# Fitting a minibinder to a MarR family regulator

A phenylalanine sits in a loop of a MarR family transcriptional regulator from Rhodovulum sulfidophilum, near other aromatic side chains. Together with a helix bearing arginines and small hydrophobic residues, it forms the site for a 72-residue minibinder. All structures and outcomes here are computed, so experiments might tell a different story.

The target sequence: MTGGQLEAFARSDLAAAVLMERIVRGAYDTRNSSEIQPLQWSILRYLDGFAEDRCTLTLITSFLGLTHAPVSRAVRTMRDRGLVRQRSHPRDARSAIISLTEAGRSALELDPIRKIALLLGTLPDADRSAIKRALRSIAIELAS

The starting binder, our first lead: DDEDYDDLSDDEREYHMELYLIYFSRSKDPLGKKIRSEILKFFELFDAGNLEGAKAQFKKVMKLAKKWFASQ

Predicted starting complex, target first:
Amino acid sequence: MTGGQLEAFARSDLAAAVLMERIVRGAYDTRNSSEIQPLQWSILRYLDGFAEDRCTLTLITSFLGLTHAPVSRAVRTMRDRGLVRQRSHPRDARSAIISLTEAGRSALELDPIRKIALLLGTLPDADRSAIKRALRSIAIELAS
Amino acid sequence: DDEDYDDLSDDEREYHMELYLIYFSRSKDPLGKKIRSEILKFFELFDAGNLEGAKAQFKKVMKLAKKWFASQ
Repeated sequence: MTGGQLEAFARSDLAAAVLMERIVRGAYDTRNSSEIQPLQWSILRYLDGFAEDRCTLTLITSFLGLTHAPVSRAVRTMRDRGLVRQRSHPRDARSAIISLTEAGRSALELDPIRKIALLLGTLPDADRSAIKRALRSIAIELAS
Repeated sequence: DDEDYDDLSDDEREYHMELYLIYFSRSKDPLGKKIRSEILKFFELFDAGNLEGAKAQFKKVMKLAKKWFASQ
């Protein structure tokens, strides 16, 4: 990589990327630092968003784009804290299904990124649509 | 299960399509690639304001996704 590729982006676009980083990090700043960590929040959101039979450790790991070990460790910690429970897969006893407990569902009511979602909802409709399209496009490119 | 998805609002369908796009953005298998393509068609319709077309496309995506998840 040469300096020419570094010069392929506008500095104002770099500043926008820094803002994205600060928006997400800022959402987590007010949380109790010993409570729920960002990866654990991502797991809680996944379990809330997908049908239970799609909530295996493998499928969660695949969605998050991470390796198995950190996700497995996070699930164990969350289980020990009573946020999730684990049971055998009905068609494969060696597989496990992860699901939210009542405590896990209650914790999601305090999900720190909900503030960002509320603020997105205050934007004019054209801006809301444009941001969602732009984030979608960037996320797809980074995943491929 | 399919009947539950028929009662979703436009916002709820958009939510599911965003989650599924994240899921299938990395797919290398033919069915996963087809699902990704069909999700992108959903967003073309949705963003153009064709909500009836987007609803029909959503149902197509969910049927394909059910098949994909059953094969995992």

## 1. Position 19

Could tyrosine in place of the binder's Leu19 boost binding? No, predicted binding stays level. Leu19, in the first helix, rests against the target's Gly49 and Phe50. Tyrosine keeps Phe50 and trades Gly49 for Phe63, apparently an even exchange.

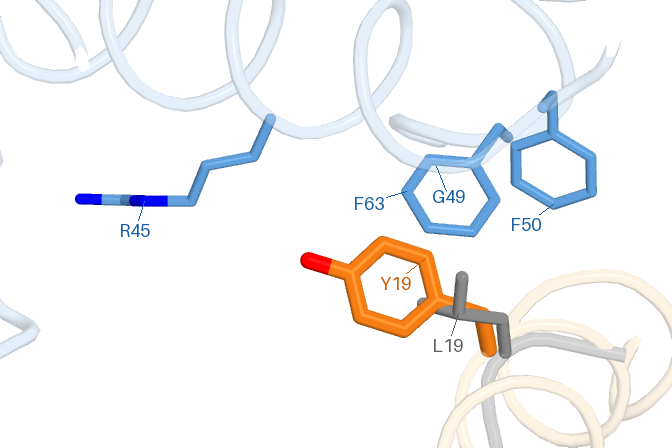
Tyrosine in place of Leu19 near target Gly49, Phe50 and Phe63, with the old side chain gray, the new one orange and target residues blue. Throughout, dashed lines are the polar contacts of just the one model drawn; the text follows the consensus of the predictions, so the two can differ.

## 2. Position 9

Does binding drop with threonine in place of Ser9? No, it holds steady in the model. Neither side chain makes lasting contact with the target from this binder loop.

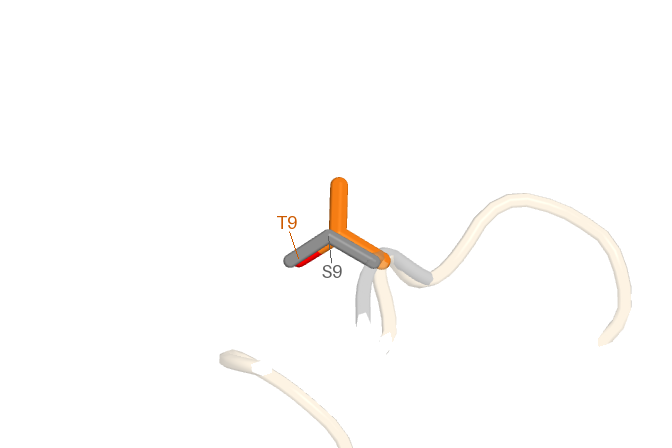
Threonine in place of Ser9, with no target residue close enough to draw.

## 3. Position 20

Is glutamate in place of Tyr20 beneficial, detrimental or neutral? Neutral, by prediction. This first-helix tyrosine lies against the target's Phe50 and hydrogen-bonds to Arg54, whereas glutamate offers only a salt bridge to Arg54. The binder's Tyr23 also loses Phe50, while its Arg26 gains a hydrogen bond to the target's Phe63 backbone. Gains and losses seem to cancel.

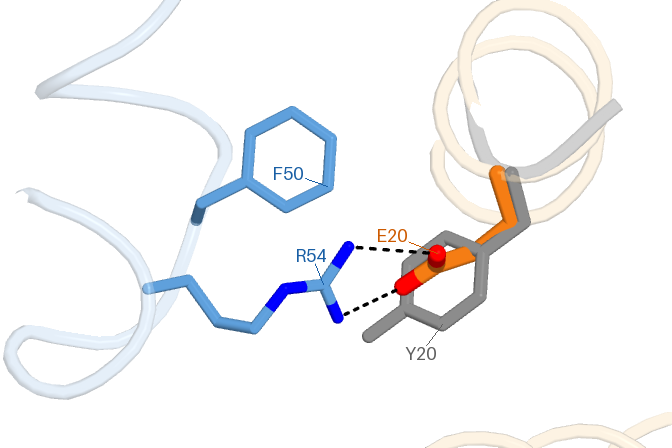
Glutamate in place of Tyr20, beside target Phe50 and Arg54.

## 4. Position 22

What would you expect from leucine in place of Ile22? Expect roughly unchanged binding. Both isomers present a similar greasy surface to the target's Phe63 from the first helix.

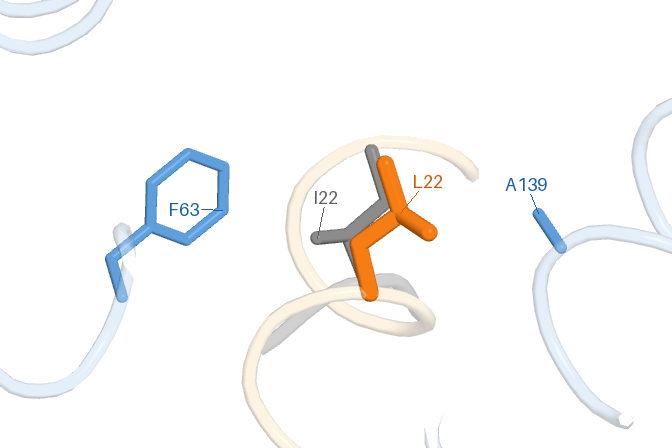
Leucine in place of Ile22, near target Phe63 and Ala139.

## 5. Position 19

What might glutamate in place of Leu19 do to binding? It is predicted to weaken it. Glutamate still meets the target's Phe50 but loses Gly49, and a new hydrogen bond from binder Tyr23 to target Tyr46 does not compensate. Tyrosine lost Gly49 harmlessly, so the likelier problem is a charge against an aromatic surface.

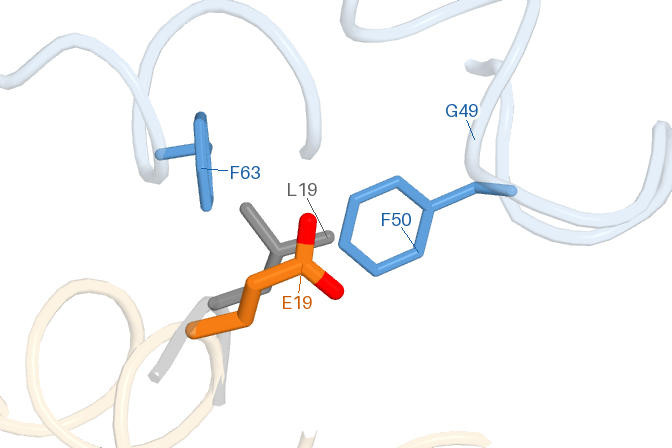
Glutamate in place of Leu19, near target Gly49, Phe50 and Phe63.

## 6. Positions 19 and 23

Does affinity improve with histidine in place of Leu19 and isoleucine in place of Tyr23? No, computed affinity drops. Histidine touches the target's Phe50 and Phe63, as tyrosine did. Tyr23, in the first helix, reaches target Tyr46, Phe50, Leu59 and Phe63 and hydrogen-bonds to the Leu59 backbone, but isoleucine retains only Phe63. Its short reach is a plausible cause, though neither substitution is tested alone.

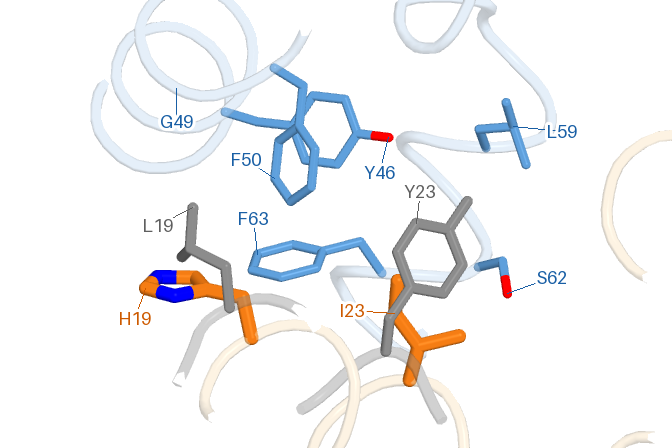
Histidine in place of Leu19 and isoleucine in place of Tyr23, near target Tyr46, Phe50, Leu59 and Phe63.

## 7. Positions 21 and 43

Could lysine in place of Leu21, with threonine in place of Phe43, strengthen binding? No, predicted binding falls sharply, and the model cannot place the mutant reliably. From the first and second helices, Leu21 and Phe43 both press against the target's Arg136, and Leu21 also meets Ile140. A positive charge beside arginine could be responsible, as could losing the ring.

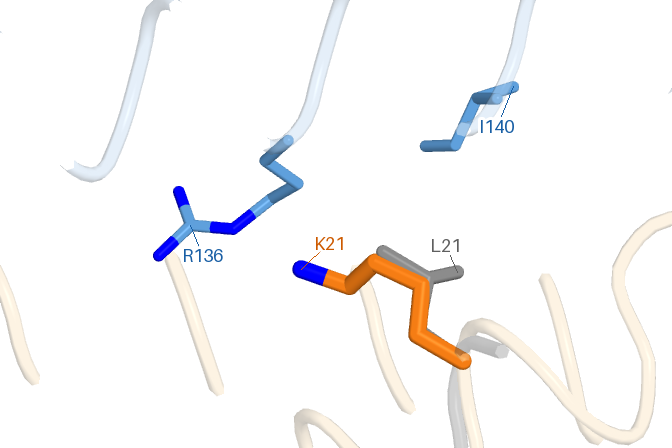
Lysine in place of Leu21, with target Arg136 and Ile140.

## 8. Positions 20 and 22

Is binding weaker with asparagine in place of Tyr20 and valine in place of Ile22? No, the prediction is about the same. Asparagine only grazes the target's Phe50 and lacks the bond to Arg54, while valine still reaches Phe63. The contacts do not explain why those losses cost so little.

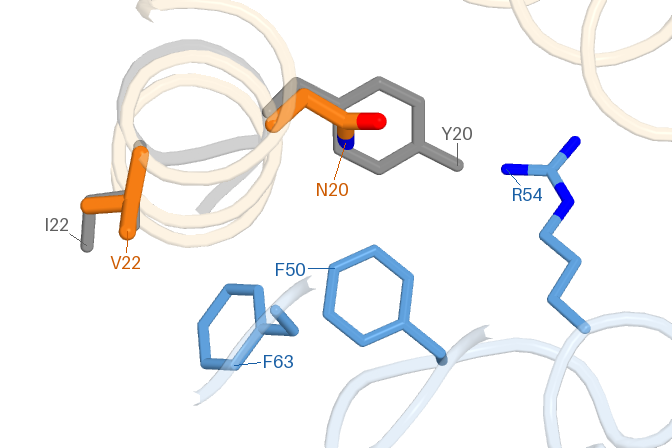
Asparagine in place of Tyr20 and valine in place of Ile22, near target Phe50, Arg54 and Phe63.

## 9. Positions 25 and 52

Do leucine in place of Ser25 and aspartate in place of Glu52 help, hurt or do nothing? They help predicted binding, and this mutant becomes the current lead. Ser25, in the loop after the first helix, hardly reaches the target's Ala143. Leucine covers Ala139, Ile140 and Ala143, although binder Leu21 lets go of Ile140.

Position 52, in the third helix, has no lasting target contact either way. Covering the hydrophobic patch is therefore the likelier explanation, but the substitutions are not separated, and both carry forward.

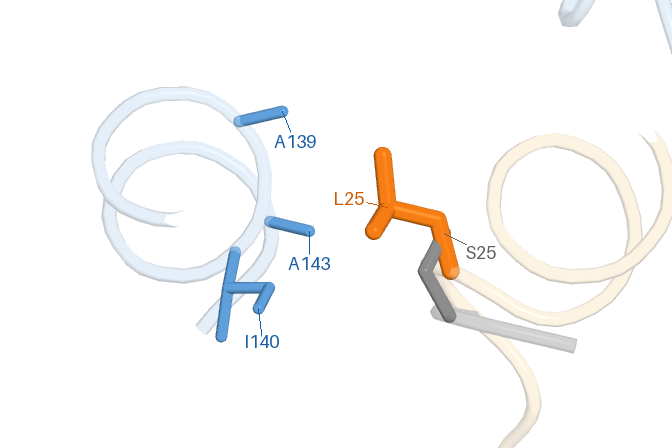
Leucine in place of Ser25, beside target Ala139, Ile140 and Ala143.

## 10. Position 40

What should we expect from valine in place of Leu40? Expect much the same binding as the current lead. The shorter side chain, on the second helix, nearly loses the target's Ile140, but binder Leu21 regains that contact and may make up the difference.

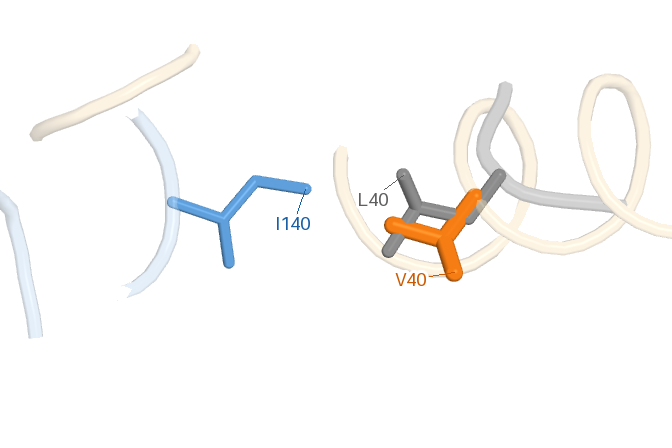
Valine in place of Leu40, near target Ile140.

## 11. Positions 47 and 69

How might asparagine in place of Asp47 and glycine in place of Phe69 affect binding? The model expects them to weaken it. In the second helix, asparagine keeps aspartate's contact with target Arg133 but, being uncharged, loses the salt bridge to Arg136. In the third, Phe69 lies against target Arg54 and Leu59, whereas glycine just brushes Arg54.

The binder's Glu18 also stops packing against Arg136, and its Tyr23 loses the hydrogen bond to Leu59. Either substitution could account for the decline.

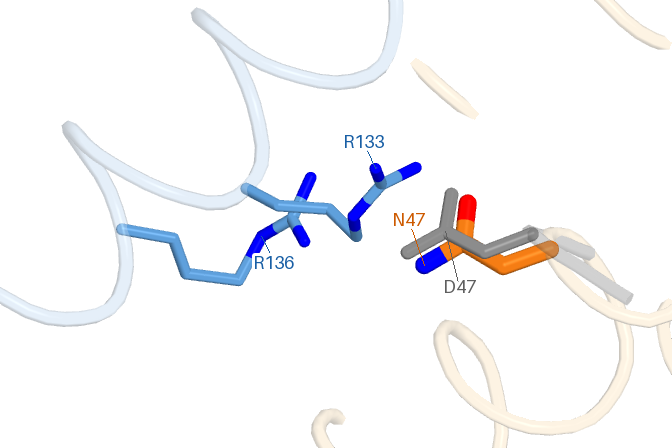
Asparagine in place of Asp47, beside target Arg133 and Arg136.

## 12. Position 20

Does glutamate in place of Tyr20 improve affinity in the lead carrying Leu25 and Asp52? No, predicted affinity plunges, and no trustworthy bound arrangement emerges. The same substitution was neutral in the starting binder. Losing tyrosine's contacts with target Phe50 and Arg54 does not explain that difference, so tolerance in one design may not transfer to another.

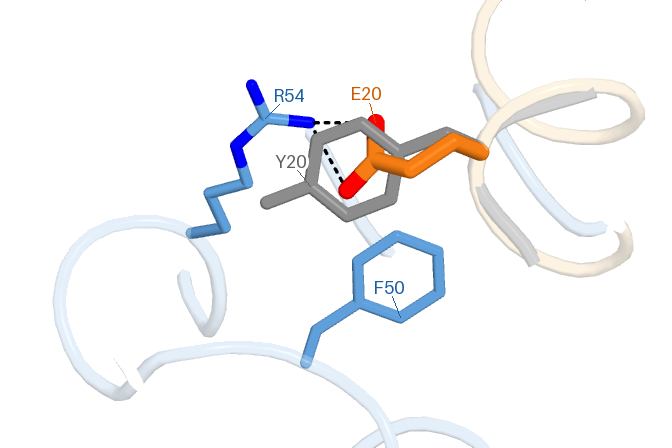
Glutamate in place of Tyr20, with target Phe50 and Arg54.

## 13. Positions 25 and 40

Could phenylalanine in place of both Leu25 and Leu40 boost binding? No, the model suggests it reduces binding. The binder's Phe25 keeps target Ala139 and Ala143 but misses Ile140, which binder Phe40 still touches. Two rigid rings may fit this patch less well than two leucines, though their separate effects are unknown.

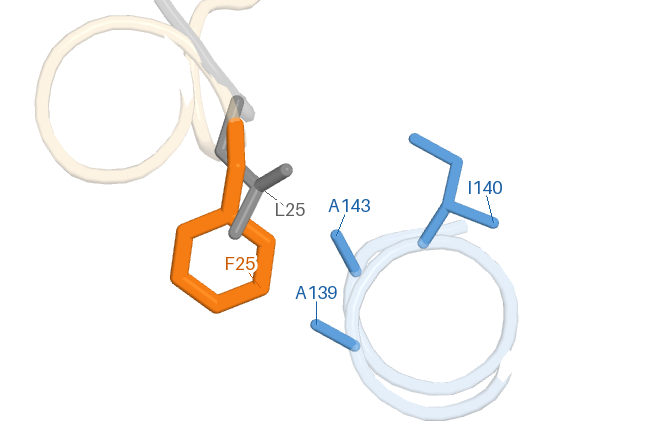
Phenylalanine in place of Leu25, near target Ala139, Ile140 and Ala143.

## 14. Position 23

Does binding go down with methionine in place of Tyr23? No, predicted binding goes up, making this mutant the current lead. In the preceding lead, tyrosine touches target Tyr46, Phe50 and Phe63 and hydrogen-bonds to the Leu59 backbone. Methionine gives up that bond but nestles against all four residues. A long, flexible side chain probably fits this hydrophobic cluster better than a rigid ring, with a reach that isoleucine lacks.

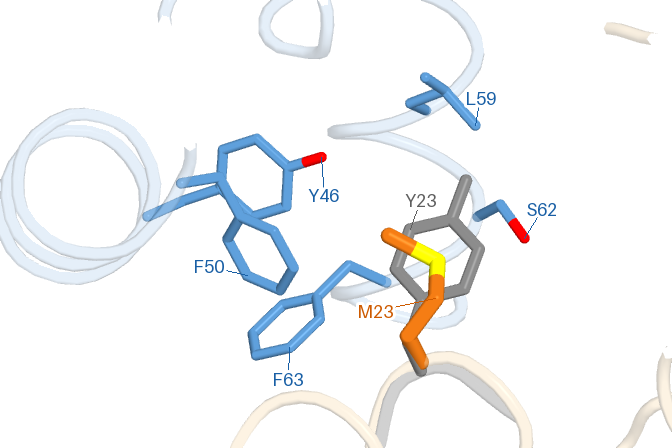
Methionine in place of Tyr23, among target Tyr46, Phe50, Leu59 and Phe63.

## 15. Position 69

Is glutamate in place of Phe69 a gain, a loss or neither? A predicted loss. The ring now contacts target Phe50, Arg54 and Leu59, while glutamate touches only Arg54, forming a salt bridge. Hydrophobic coverage seems worth more here than a charge pair, consistent with the earlier glycine mutant.

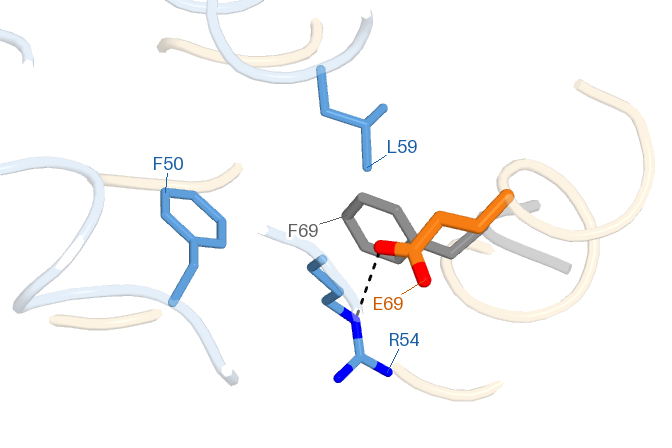
Glutamate in place of Phe69, near target Phe50, Arg54 and Leu59.

## 16. Positions 20 and 56

What would you expect from methionine in place of Tyr20 and glutamate in place of Ala56? Expect little change in binding. Methionine stays against the target's Phe50 but drops the hydrogen bond to Arg54, which again looks dispensable. Position 56, in the third helix, has no lasting target contact before or after.

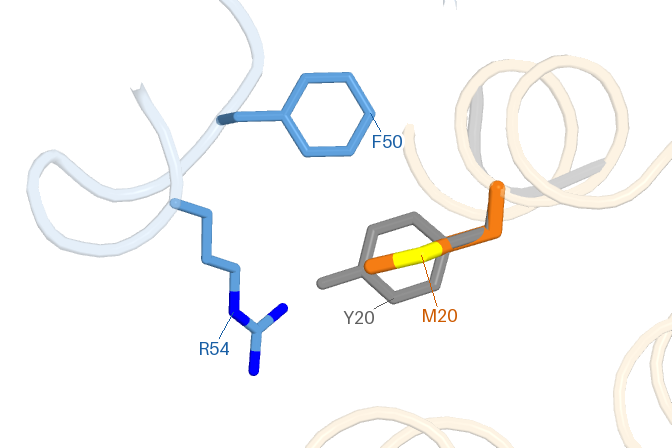
Methionine in place of Tyr20, beside target Phe50 and Arg54.

## What this target wants

The best design carries methionine in place of Tyr23, leucine in place of Ser25 and aspartate in place of Glu52. It is predicted to bind far better than the starting binder, with a confidently modelled interface.

Its sequence: DDEDYDDLSDDEREYHMELYLIMFLRSKDPLGKKIRSEILKFFELFDAGNLDGAKAQFKKVMKLAKKWFASQ

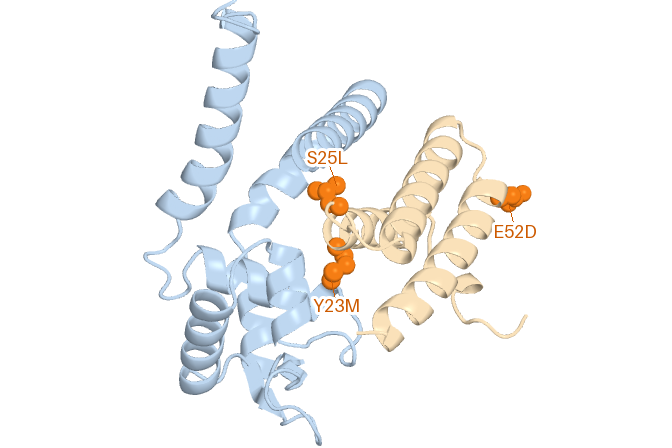
The final complex, with the target pale blue, the binder pale orange and side chains that differ from the start as orange spheres.

The predictions favor covering two hydrophobic patches. The target's cluster of Tyr46, Phe50, Leu59 and Phe63 suits a flexible methionine at binder position 23, supported by leucine or tyrosine at 19, an aliphatic residue at 22 and phenylalanine at 69. The target's Ala139, Ile140 and Ala143 suit leucine at binder position 25, with leucine or valine at 40.

Around the target's Arg136, the models favor keeping the binder's hydrophobic Leu21 and Phe43 and its acidic Asp47, although these were changed only in double mutants. The binder's Glu18 also forms a salt bridge there, and its Glu14 forms one with target Lys132, but neither was varied.

The predictions argue against paired phenylalanines at binder positions 25 and 40, and against glutamate near the target's Phe50: it hurts at binder positions 19 and 69, and at 20 once Leu25 and Asp52 are present.